# Minibinder substitutions against a Biomphalaria AIG1-type G domain-containing protein

The target is an AIG1-type G domain-containing protein from Biomphalaria.

Target sequence: MNQLNFLLIGTSGNGISSLGNTILGQKYFKTSNNLLSNDCIAVKGVSHREDCLITVVDIPGIDTDNKNVDALKSFKALIQEALRLCEDGFTAIVFVLQFCSRYTRQEQETLKLIKATLGESVIAKSTICAFTHGDLYKHESESFETWCRSQKGNIQNFLTECNYRCLLFDNKTKDDLDQQKQLQKLLDLTDQTDRYSLNQFLSAEKERKSLEEEISSPILAQEAS

Starting binder sequence: RRERFEAIEEKYGSRAFIYFEIAVEIFNRVHGHGHDDDDDDDDEEALMRLFEAVAEAAERKRQ

Here is the predicted structure of the unmutated complex.
């Protein structure tokens, strides 16, 4: 029996919780209103689908326009909670974008925060890019894979870095075959990802702490002058 | 603050977030014990200068 664990991350407003519900096959995560899932915490959902035990951890969407003093510290706390909820780590990190979105500066900053928190290699090794709003096809006869490879600019750089591990989700489809194909594509992409576990997180944290120690001594001596 | 952060971010990408956290940690060690009531623009300027200094020092070590 396959056990597949996903961490969903993205900018606020990209349909992260809705995608989580689609992956689980049930309305589990809160997608709007004033429920507890809006309390800035990680939430875990579990389901059995396609002969797999599927776990999805949903965390609050990142809002890079609110540049608080310590965005890295806040995001680290969410990631630590997500890893605690899923002790075996994540088969893949799922970065959520809206289809037809312009891949804005906000999304680029979110990716930079993700790398700073999870490690420089997380996009290359462990990340799948999921595009939501697949019901809004721009390419009536062109495959989604062709659309991905035709992208230019900053989104091209991101898709290249994650080795084109990307897929399109239509959260509104009621066709069982379409739903099965979407999920199966996600499952197939996990063959190309490295598991992201507490060990990877702690290694990234150790590198940050080592750098802090190397930098702070000369600077603190300078401040004391 | 936003423009100076973006300048560093443009140069160094994701590492800007790491350098900023380091700067905040250093700033708090120097100023947090005092808990001065002057939460004015001088403190923010000091933090941003520290951020820029941390970024430069860290990037020198990468070379």
């Amino acid at each position: 029996m396959n056990q597949l664990n996903f961490l969903l991350i993205g900018t606020s407003g990209n349909g992260i919780s809705s995608l989580g519900n689609t992956i689980l096959g049930q309305k589990y995560f809160k997608t709007s209103n004033n429920l507890l899932s809006n309390d800035c915490i990680a939430v875990k959902g579990v389901s059995h689908r396609e002969d797999c035990l599927i776990t999805v951890v949903d965390i609050p969407g990142i809002d890079t326009d609110n540049k608080n003093v310590d965005a890295l510290k806040s995001f680290k706390a969410l990631i630590q909670e997500a890893l605690r909820l899923c002790e075996d780590g994540f088969t893949a990190i799922v970065f959520v974008l809206q289809f037809c979105s312009r891949y804005t500066r906000q999304e680029q900053e979110t990716l930079k925060l993700i790398k700073a928190t999870l490690g420089e290699s997380v996009i290359a090794k462990s990340t799948i890019c999921a595009f939501t709003h697949g019901d809004l096809y721009k390419h009536e006869s062109e495959s989604f894979e062709t659309w991905c490879r035709s992208q230019k600019g900053n989104i091209q750089n991101f898709l290249t870095e994650c080795n084109y591990r990307c897929l399109l989700f239509d959260n509104k489809t009621k066709d069982d075959l379409d739903q099965q194909k979407q999920l199966q594509k996600l499952l197939d992409l996990t063959d190309q990802t490295d598991r992201y576990s507490l060990n990877q997180f702690l290694s990234a944290e150790k590198e940050r702490k080592s750098l802090e120690e190397e930098i702070s001594s000369p600077i603190l001596a300078q401040e004391a002058s | 603050r936003r423009e100076r952060f973006e300048a560093i971010e443009e140069k160094y990408g994701s590492r800007a977030f790491i350098y900023f956290e380091i700067a905040v940690e250093i700033f708090n060690r120097v100023h947090g014990h005092g808990h001065d009531d002057d939460d004015d623009d001088d403190d923010e300027e000091a933090l941003m200068r520290l951020f820029e200094a941390v970024a430069e020092a860290a990037e020198r070590k990468r070379q």

However plausible they look, the structures and binding effects described here are predicted, not measured.

## The interface edges and central helix

The first design combines R2E, Y19F and I26L, and it comes out behind the starting binder in the prediction. In the binder's first helix, Arg2 lies against target Lys67 and forms a salt bridge with target Glu109. Glu2 loses both contacts and only grazes target Asp65. The binder's Phe19 and Leu26 keep their predecessors' target partners, Leu211 for the former and Ser216, Ile219 and Leu220 for the latter. The charge reversal is a plausible cause, though it is not tested alone.

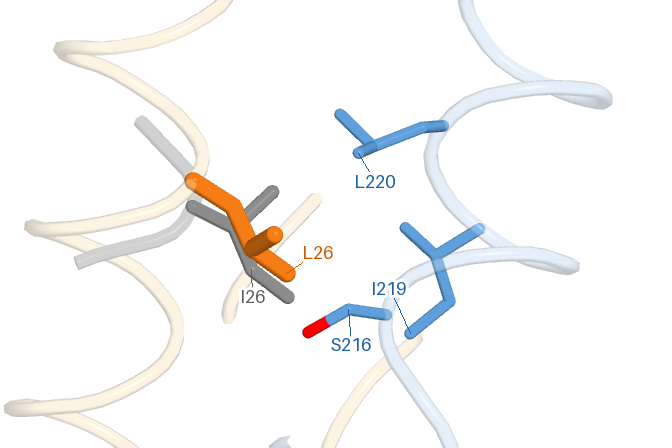
I26L beside target Ser216, Ile219 and Leu220, with the old side chain in gray, the new one in orange and target residues in blue. These views use one predicted model apiece and draw its polar contacts as dashes; some don't hold up in repeat predictions, and the text doesn't count them.

With R1K, I22S and R29N, again made on the starting binder, computed binding goes down sharply. Before the change, binder Ile22 rests on target Leu211 and Glu212, binder Arg29 pairs with that same glutamate, and binder Arg1 hardly reaches the target. The new design has no reliably placed complex. Serine gives up much of isoleucine's nonpolar surface, which could matter, but the three effects cannot be separated.

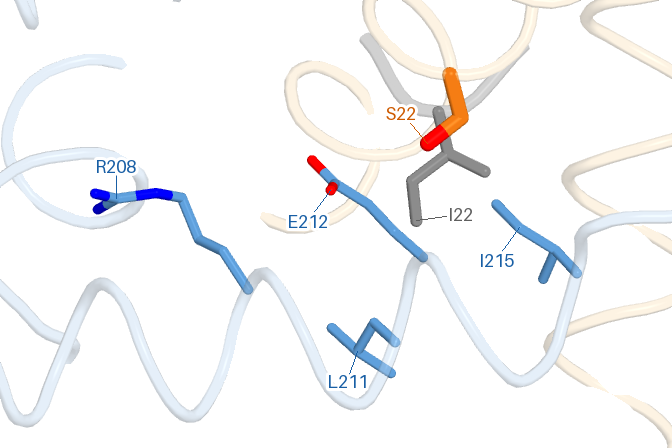
I22S among target Arg208, Leu211, Glu212 and Ile215.

The single substitution E21D comes out ahead in the prediction. In the binder's central, second helix, Glu21 touches target Leu72 and forms a salt bridge with target Lys76. Asp21 gives up the bridge and lies against both Leu72 and Asp70 of the target, still close to the latter's negative charge. Binder Phe17, Ile18 and Arg29 gain contacts with target Ala71, Leu72 and Leu220, respectively, so the shorter side chain may let the helix settle more snugly. E21D is carried forward.

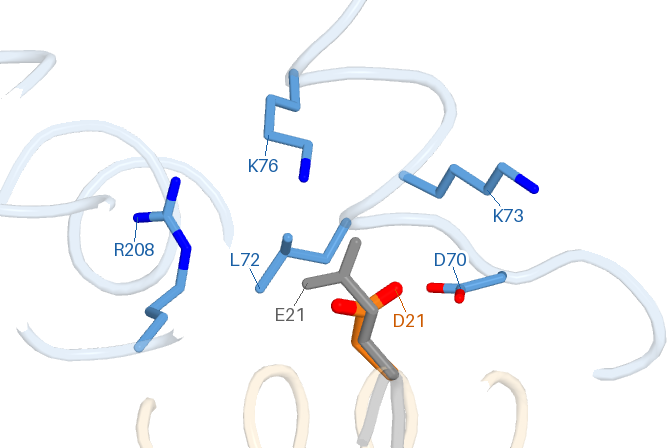
E21D with target Asp70, Leu72, Lys73 and Lys76.

Adding F5L, D21N and I22V puts the next design far behind the best design so far in the prediction. Binder Phe5 has no lasting target contact to lose, whereas D21N removes a charge beside target Asp70 and I22V trims a side chain resting on target Leu211 and Glu212. The resulting complex is too uncertain to show which change matters.

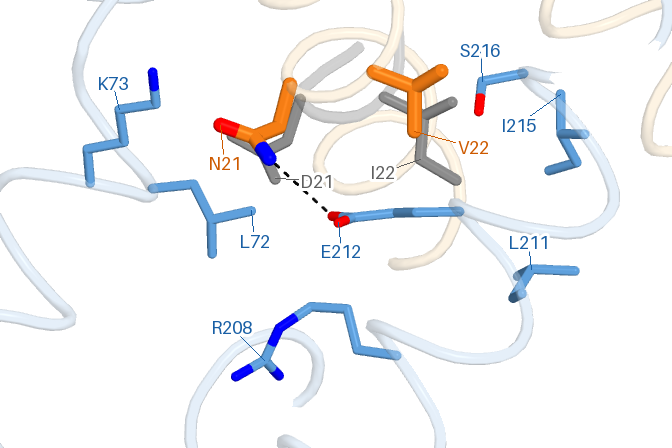
D21N and I22V near target Leu72, Lys73, Leu211 and Glu212.

I18M alone sends computed binding down by a large margin. Binder Ile18 touches target Leu72, Ala116 and Arg208, spanning three separate stretches of the target chain, while Met18 keeps only Arg208. Binder Asp21 and Ile22 also come to touch that arginine, and binder Phe17 loses target Ala71. Both residues are hydrophobic, so the site appears to prefer isoleucine's compact, branched shape to a longer, flexible chain.

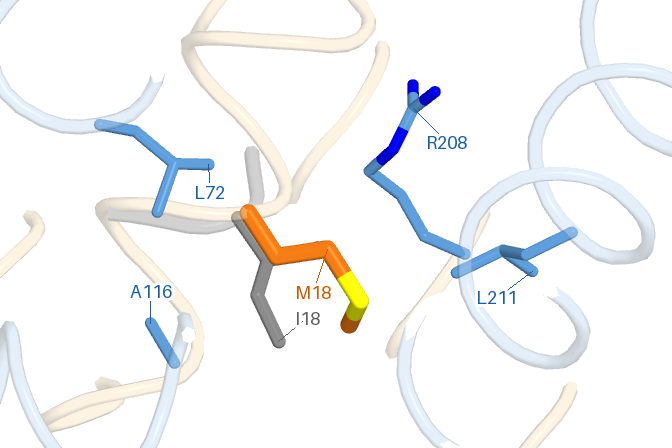
I18M among target Leu72, Ala116, Arg208 and Leu211.

When F5L is made by itself, the design comes out far behind in the prediction. Neither Phe5 nor Leu5 of the binder holds a steady contact with the target, so direct contacts do not explain this. Elsewhere, binder Arg2 loses its salt bridge to target Asp65 and binder Glu9 no longer rests on target Glu109, perhaps reflecting a shift of the first helix. The earlier design containing F5L therefore says little about D21N or I22V.

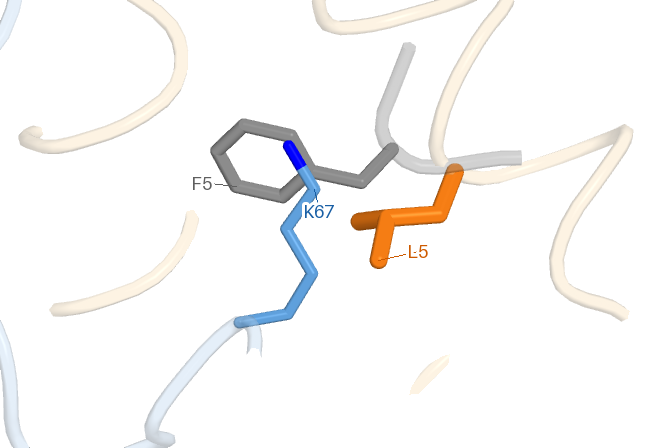
F5L shown with target Lys67.

For F17A, computed binding goes down steeply. The ring of binder Phe17 sits among target Ala71, Lys112 and Leu113, and with alanine there the prediction finds no dependable bound arrangement. A methyl group cannot fill the space of an aromatic ring, which suggests that Phe17 is an anchor.

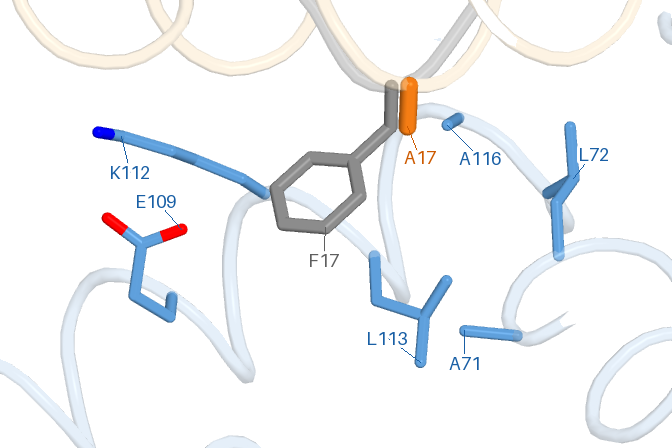
F17A amid target Ala71, Leu72, Lys112 and Leu113.

Together, D21E, I22E and R29Q come out far behind in the prediction, and the binder's placement becomes uncertain. The design undoes E21D, puts a charge where binder Ile22 meets target Leu211 and Glu212, and replaces the arginine touching target Leu220. A glutamate seems ill suited to a site between a leucine and another glutamate, but its share of the loss is unknown. The best design so far still carries only E21D.

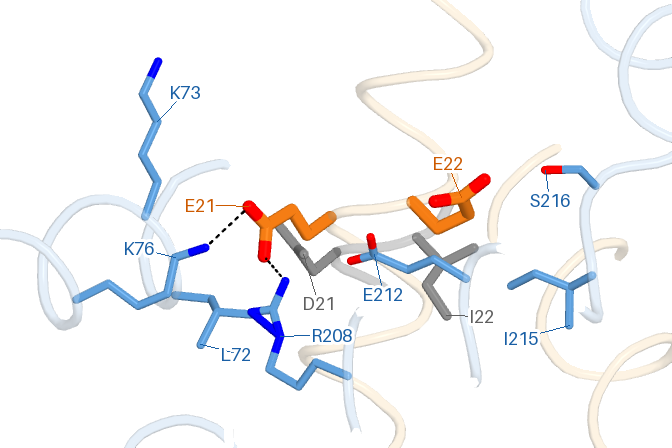
D21E and I22E with target Leu72, Lys76, Glu212 and Ile215.

## The loop and the face toward the target's C-terminal helix

G13E leaves computed binding about the same. Binder Gly13, in the loop before the central helix, only brushes target Lys112, whereas Glu13 forms a salt bridge with it. Meanwhile binder Ile18 loses target Leu72, and binder Arg29 loses target Leu220. These losses may offset the bridge, or the bridge may simply be worth little. The design is set aside.

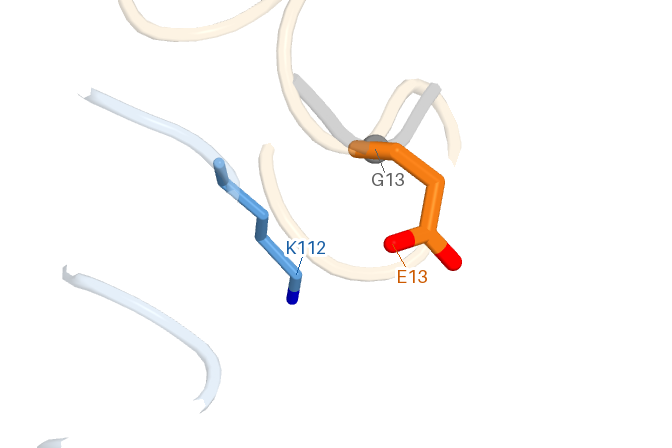
G13E next to target Lys112.

A design with R1Y, S14Q and K61Q comes out a long way behind in the prediction. Binder Ser14 lies against target Lys112 and hydrogen-bonds to target Glu120. In the third helix, binder Lys61 touches target Ile215 and pairs with target Glu214, while binder Arg1 makes only marginal contact. Two polar interactions are thus put at risk together, but without a trustworthy complex the cause stays open.

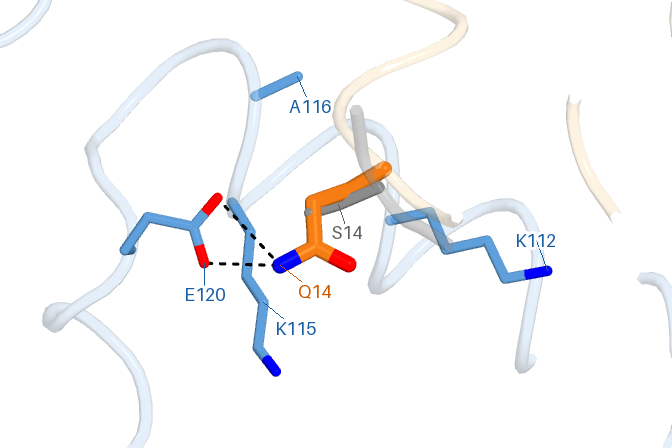
S14Q near target Lys112, Lys115, Ala116 and Glu120.

With G13E, E25N and A57L, computed binding goes up. Binder Glu13 again pairs with target Lys112. Binder Glu25 sits against the like-charged target Glu212, whereas neutral Asn25 hydrogen-bonds to both Glu212 and target Lys73. Binder Ala57 scarcely reaches target Ile215, but Leu57 covers it along with target Pro218 and Ile219. Binder Asp21 also gains a salt bridge to target Lys73.

Since G13E alone changes little, the gain probably involves relief of repulsion at position 25, added nonpolar contact at position 57, or both. All three substitutions are carried forward.

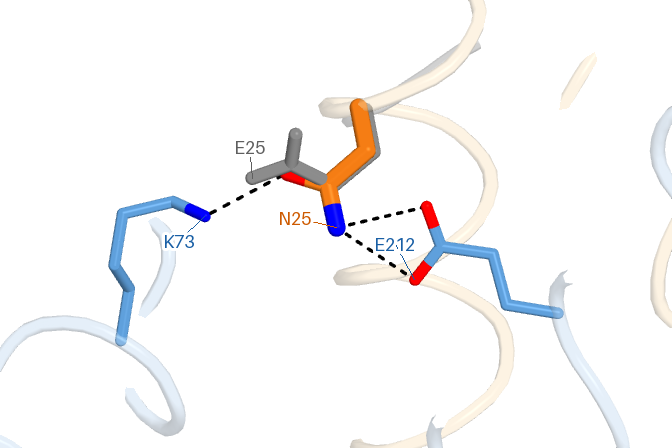
E25N with target Lys73 and Glu212.

E9I, I22N and L57V bring computed binding far down from this new level. The design removes binder Glu9, with its salt bridges to target Arg105 and Lys112, and shortens the newly added leucine. It also places a polar amide where binder Ile22 meets target Leu211, Glu212 and Ile215. Any of these could contribute, and no convincing complex emerges to distinguish them.

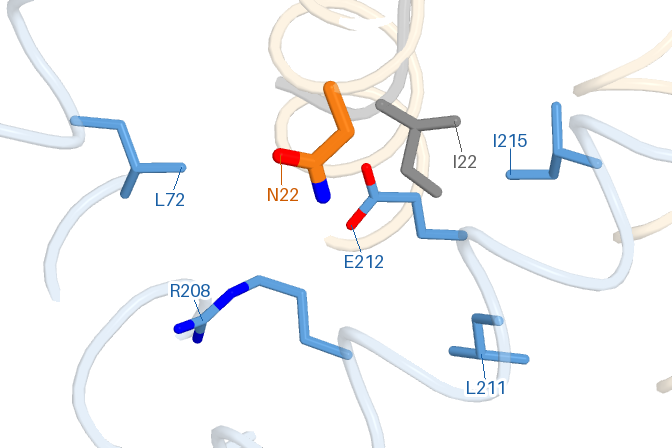
I22N among target Arg208, Leu211, Glu212 and Ile215.

## The middle of the central helix

D21H comes out about level with the best design so far in the prediction. Binder His21 keeps contact with target Asp70, Leu72 and Lys73, trading the salt bridge to Lys73 for a hydrogen bond to Asp70 and shedding the like-charge encounters with target Asp70 and Glu212. Binder Asn25 loses its hydrogen bond to Lys73. The gains and losses seem to cancel, and Asp21 stays.

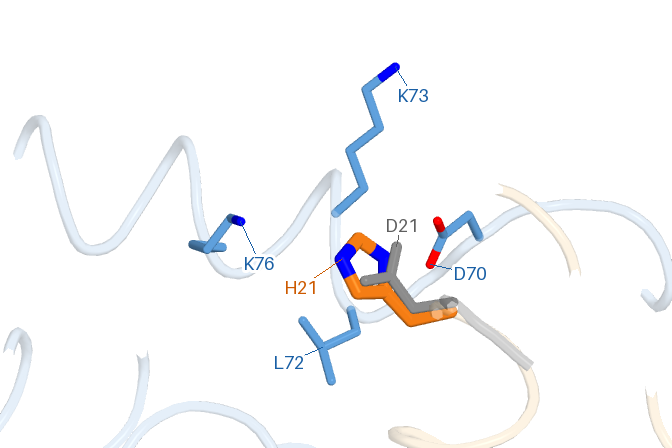
D21H beside target Asp70, Leu72, Lys73 and Lys76.

At the same position, D21I makes computed binding go down greatly. Binder Ile21 touches only target Leu72, losing the Asp70 contact and the Lys73 bridge, and binder Asn25 again loses its bond to target Lys73. Unlike histidine, isoleucine offers no polar interaction in return. The position seems to need a polar group that fits among the charged neighbors.

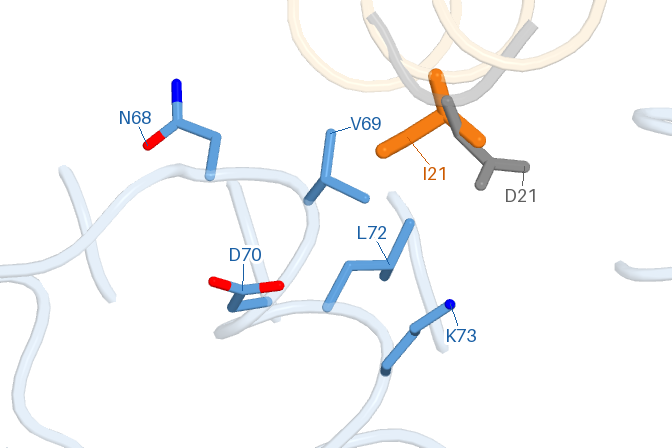
D21I near target Val69, Asp70, Leu72 and Lys73.

The I22H design comes out behind in the prediction. Binder His22 retains target Leu211, Glu212 and Ile215 and adds Arg208, while binder Arg29 gains a hydrogen bond to target Ser216. The contacts alone do not account for the decline. A flat, polar ring may match the target's leucine and isoleucine less well than an aliphatic side chain does, and Ile22 is retained.

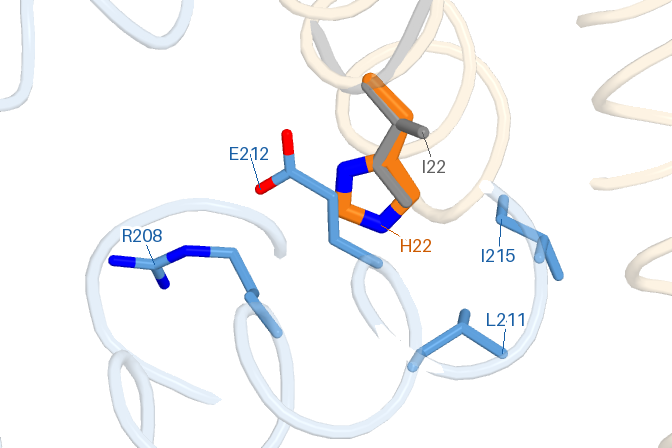
I22H with target Arg208, Leu211, Glu212 and Ile215.

## The first helix and the charged rim

Combining E9S, E10D and V30I gives a design that comes out ahead in the prediction. Binder Glu9 bridges to target Arg105 and Lys112 but also presses against the like-charged target Glu109. Ser9 instead hydrogen-bonds to Glu109 and Lys112, with a backbone hydrogen bond to the lysine as well. Binder Asp10 pairs with target Arg105, though it too lies near Glu109, whereas Glu10 has no regular partner.

Farther along the binder, Val30 only skims target Leu220, while Ile30 rests on it and on target Glu223. Both the rearranged polar network and the added nonpolar contact may help, and neither is isolated. All three substitutions enter the best design so far.

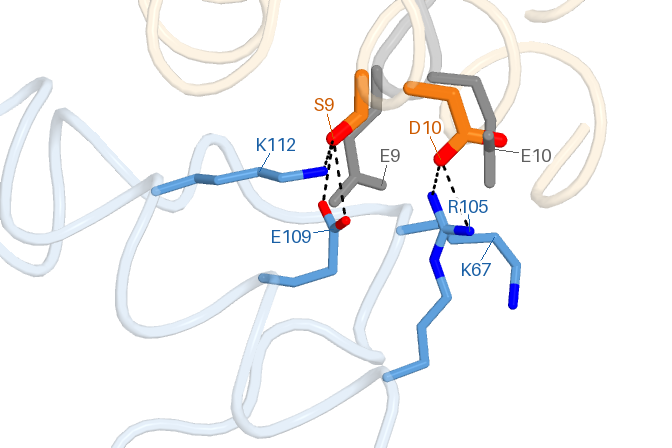
E9S and E10D near target Arg105, Glu109 and Lys112.

After R1E, S9D and I30R, computed binding goes down. Binder Glu1 has no stable contact, whereas Arg1 lies near target Lys67. Binder Asp9 forms salt bridges with target Arg105 and Lys112, but it returns a negative charge to this position beside target Glu109, and binder Glu6 loses its hold on Arg105. Binder Arg30 pairs with target Glu223 but leaves target Leu220. The new salt bridges apparently do not repay what they displace, and none of the substitutions is kept.

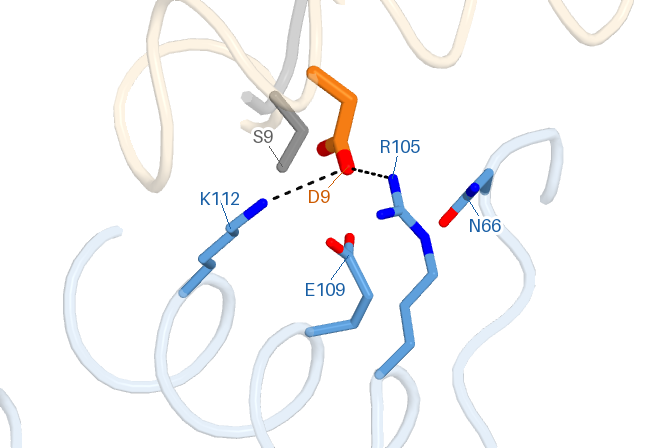
S9D with target Asn66, Arg105, Glu109 and Lys112.

R1F, D10M and D21S together come out behind the best design so far in the prediction. Binder Phe1 gains contact with target Lys67 and Asn68, but binder Met10 loses the salt bridge to target Arg105, and binder Glu6 loses part of its contact with that arginine. Binder Ser21 keeps target Leu72 and hydrogen-bonds to target Asp70, while target Lys73 loses its bonds to binder positions 21 and 25. Weakening either polar network could explain the result.

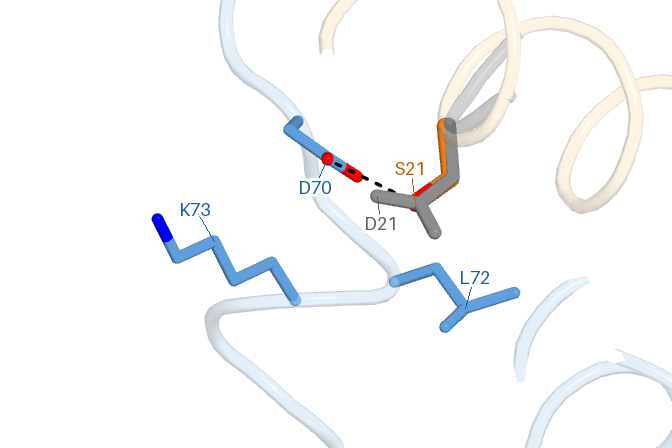
D21S beside target Asp70, Leu72 and Lys73.

## The whole interface

The best design overall carries E9S, E10D, G13E, E21D, E25N, V30I and A57L. It comes out far ahead of the starting binder in the prediction, with a confidently modelled interface.

Final binder sequence: RRERFEAISDKYESRAFIYFDIAVNIFNRIHGHGHDDDDDDDDEEALMRLFEAVAELAERKRQ

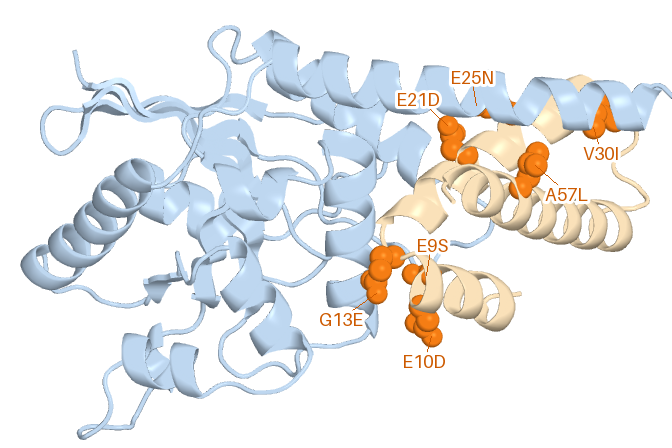
The whole final complex, with the target in pale blue, the binder in pale orange and side chains that differ from the start as orange spheres.

The predictions favor a binder whose central helix presents well-fitted hydrophobic side chains: Phe17 against target Ala71, Lys112 and Leu113, Ile18 against target Ala116 and Arg208, and Ile22 against target Leu211 and Glu212. Beside these, binder position 21 does best with aspartate or histidine facing target Asp70 and Lys73.

Other preferences rest on substitutions made in groups. The favored designs place neutral Asn25 beside target Glu212, and the larger nonpolar Ile30 and Leu57 along the target's C-terminal helix. At the mixed-charge patch of target Arg105, Glu109 and Lys112, the predictions favor a small hydrogen-bonding residue at binder position 9, with acids at positions 6 and 10.

The changes to avoid, by the same predictions, are alanine at binder position 17, methionine at 18, isoleucine at 21 and histidine at 22. Binder Phe5 is also worth keeping despite its lack of a steady target contact. Extra salt bridges or contacts do not by themselves raise computed binding, so each needs weighing against the interactions it displaces.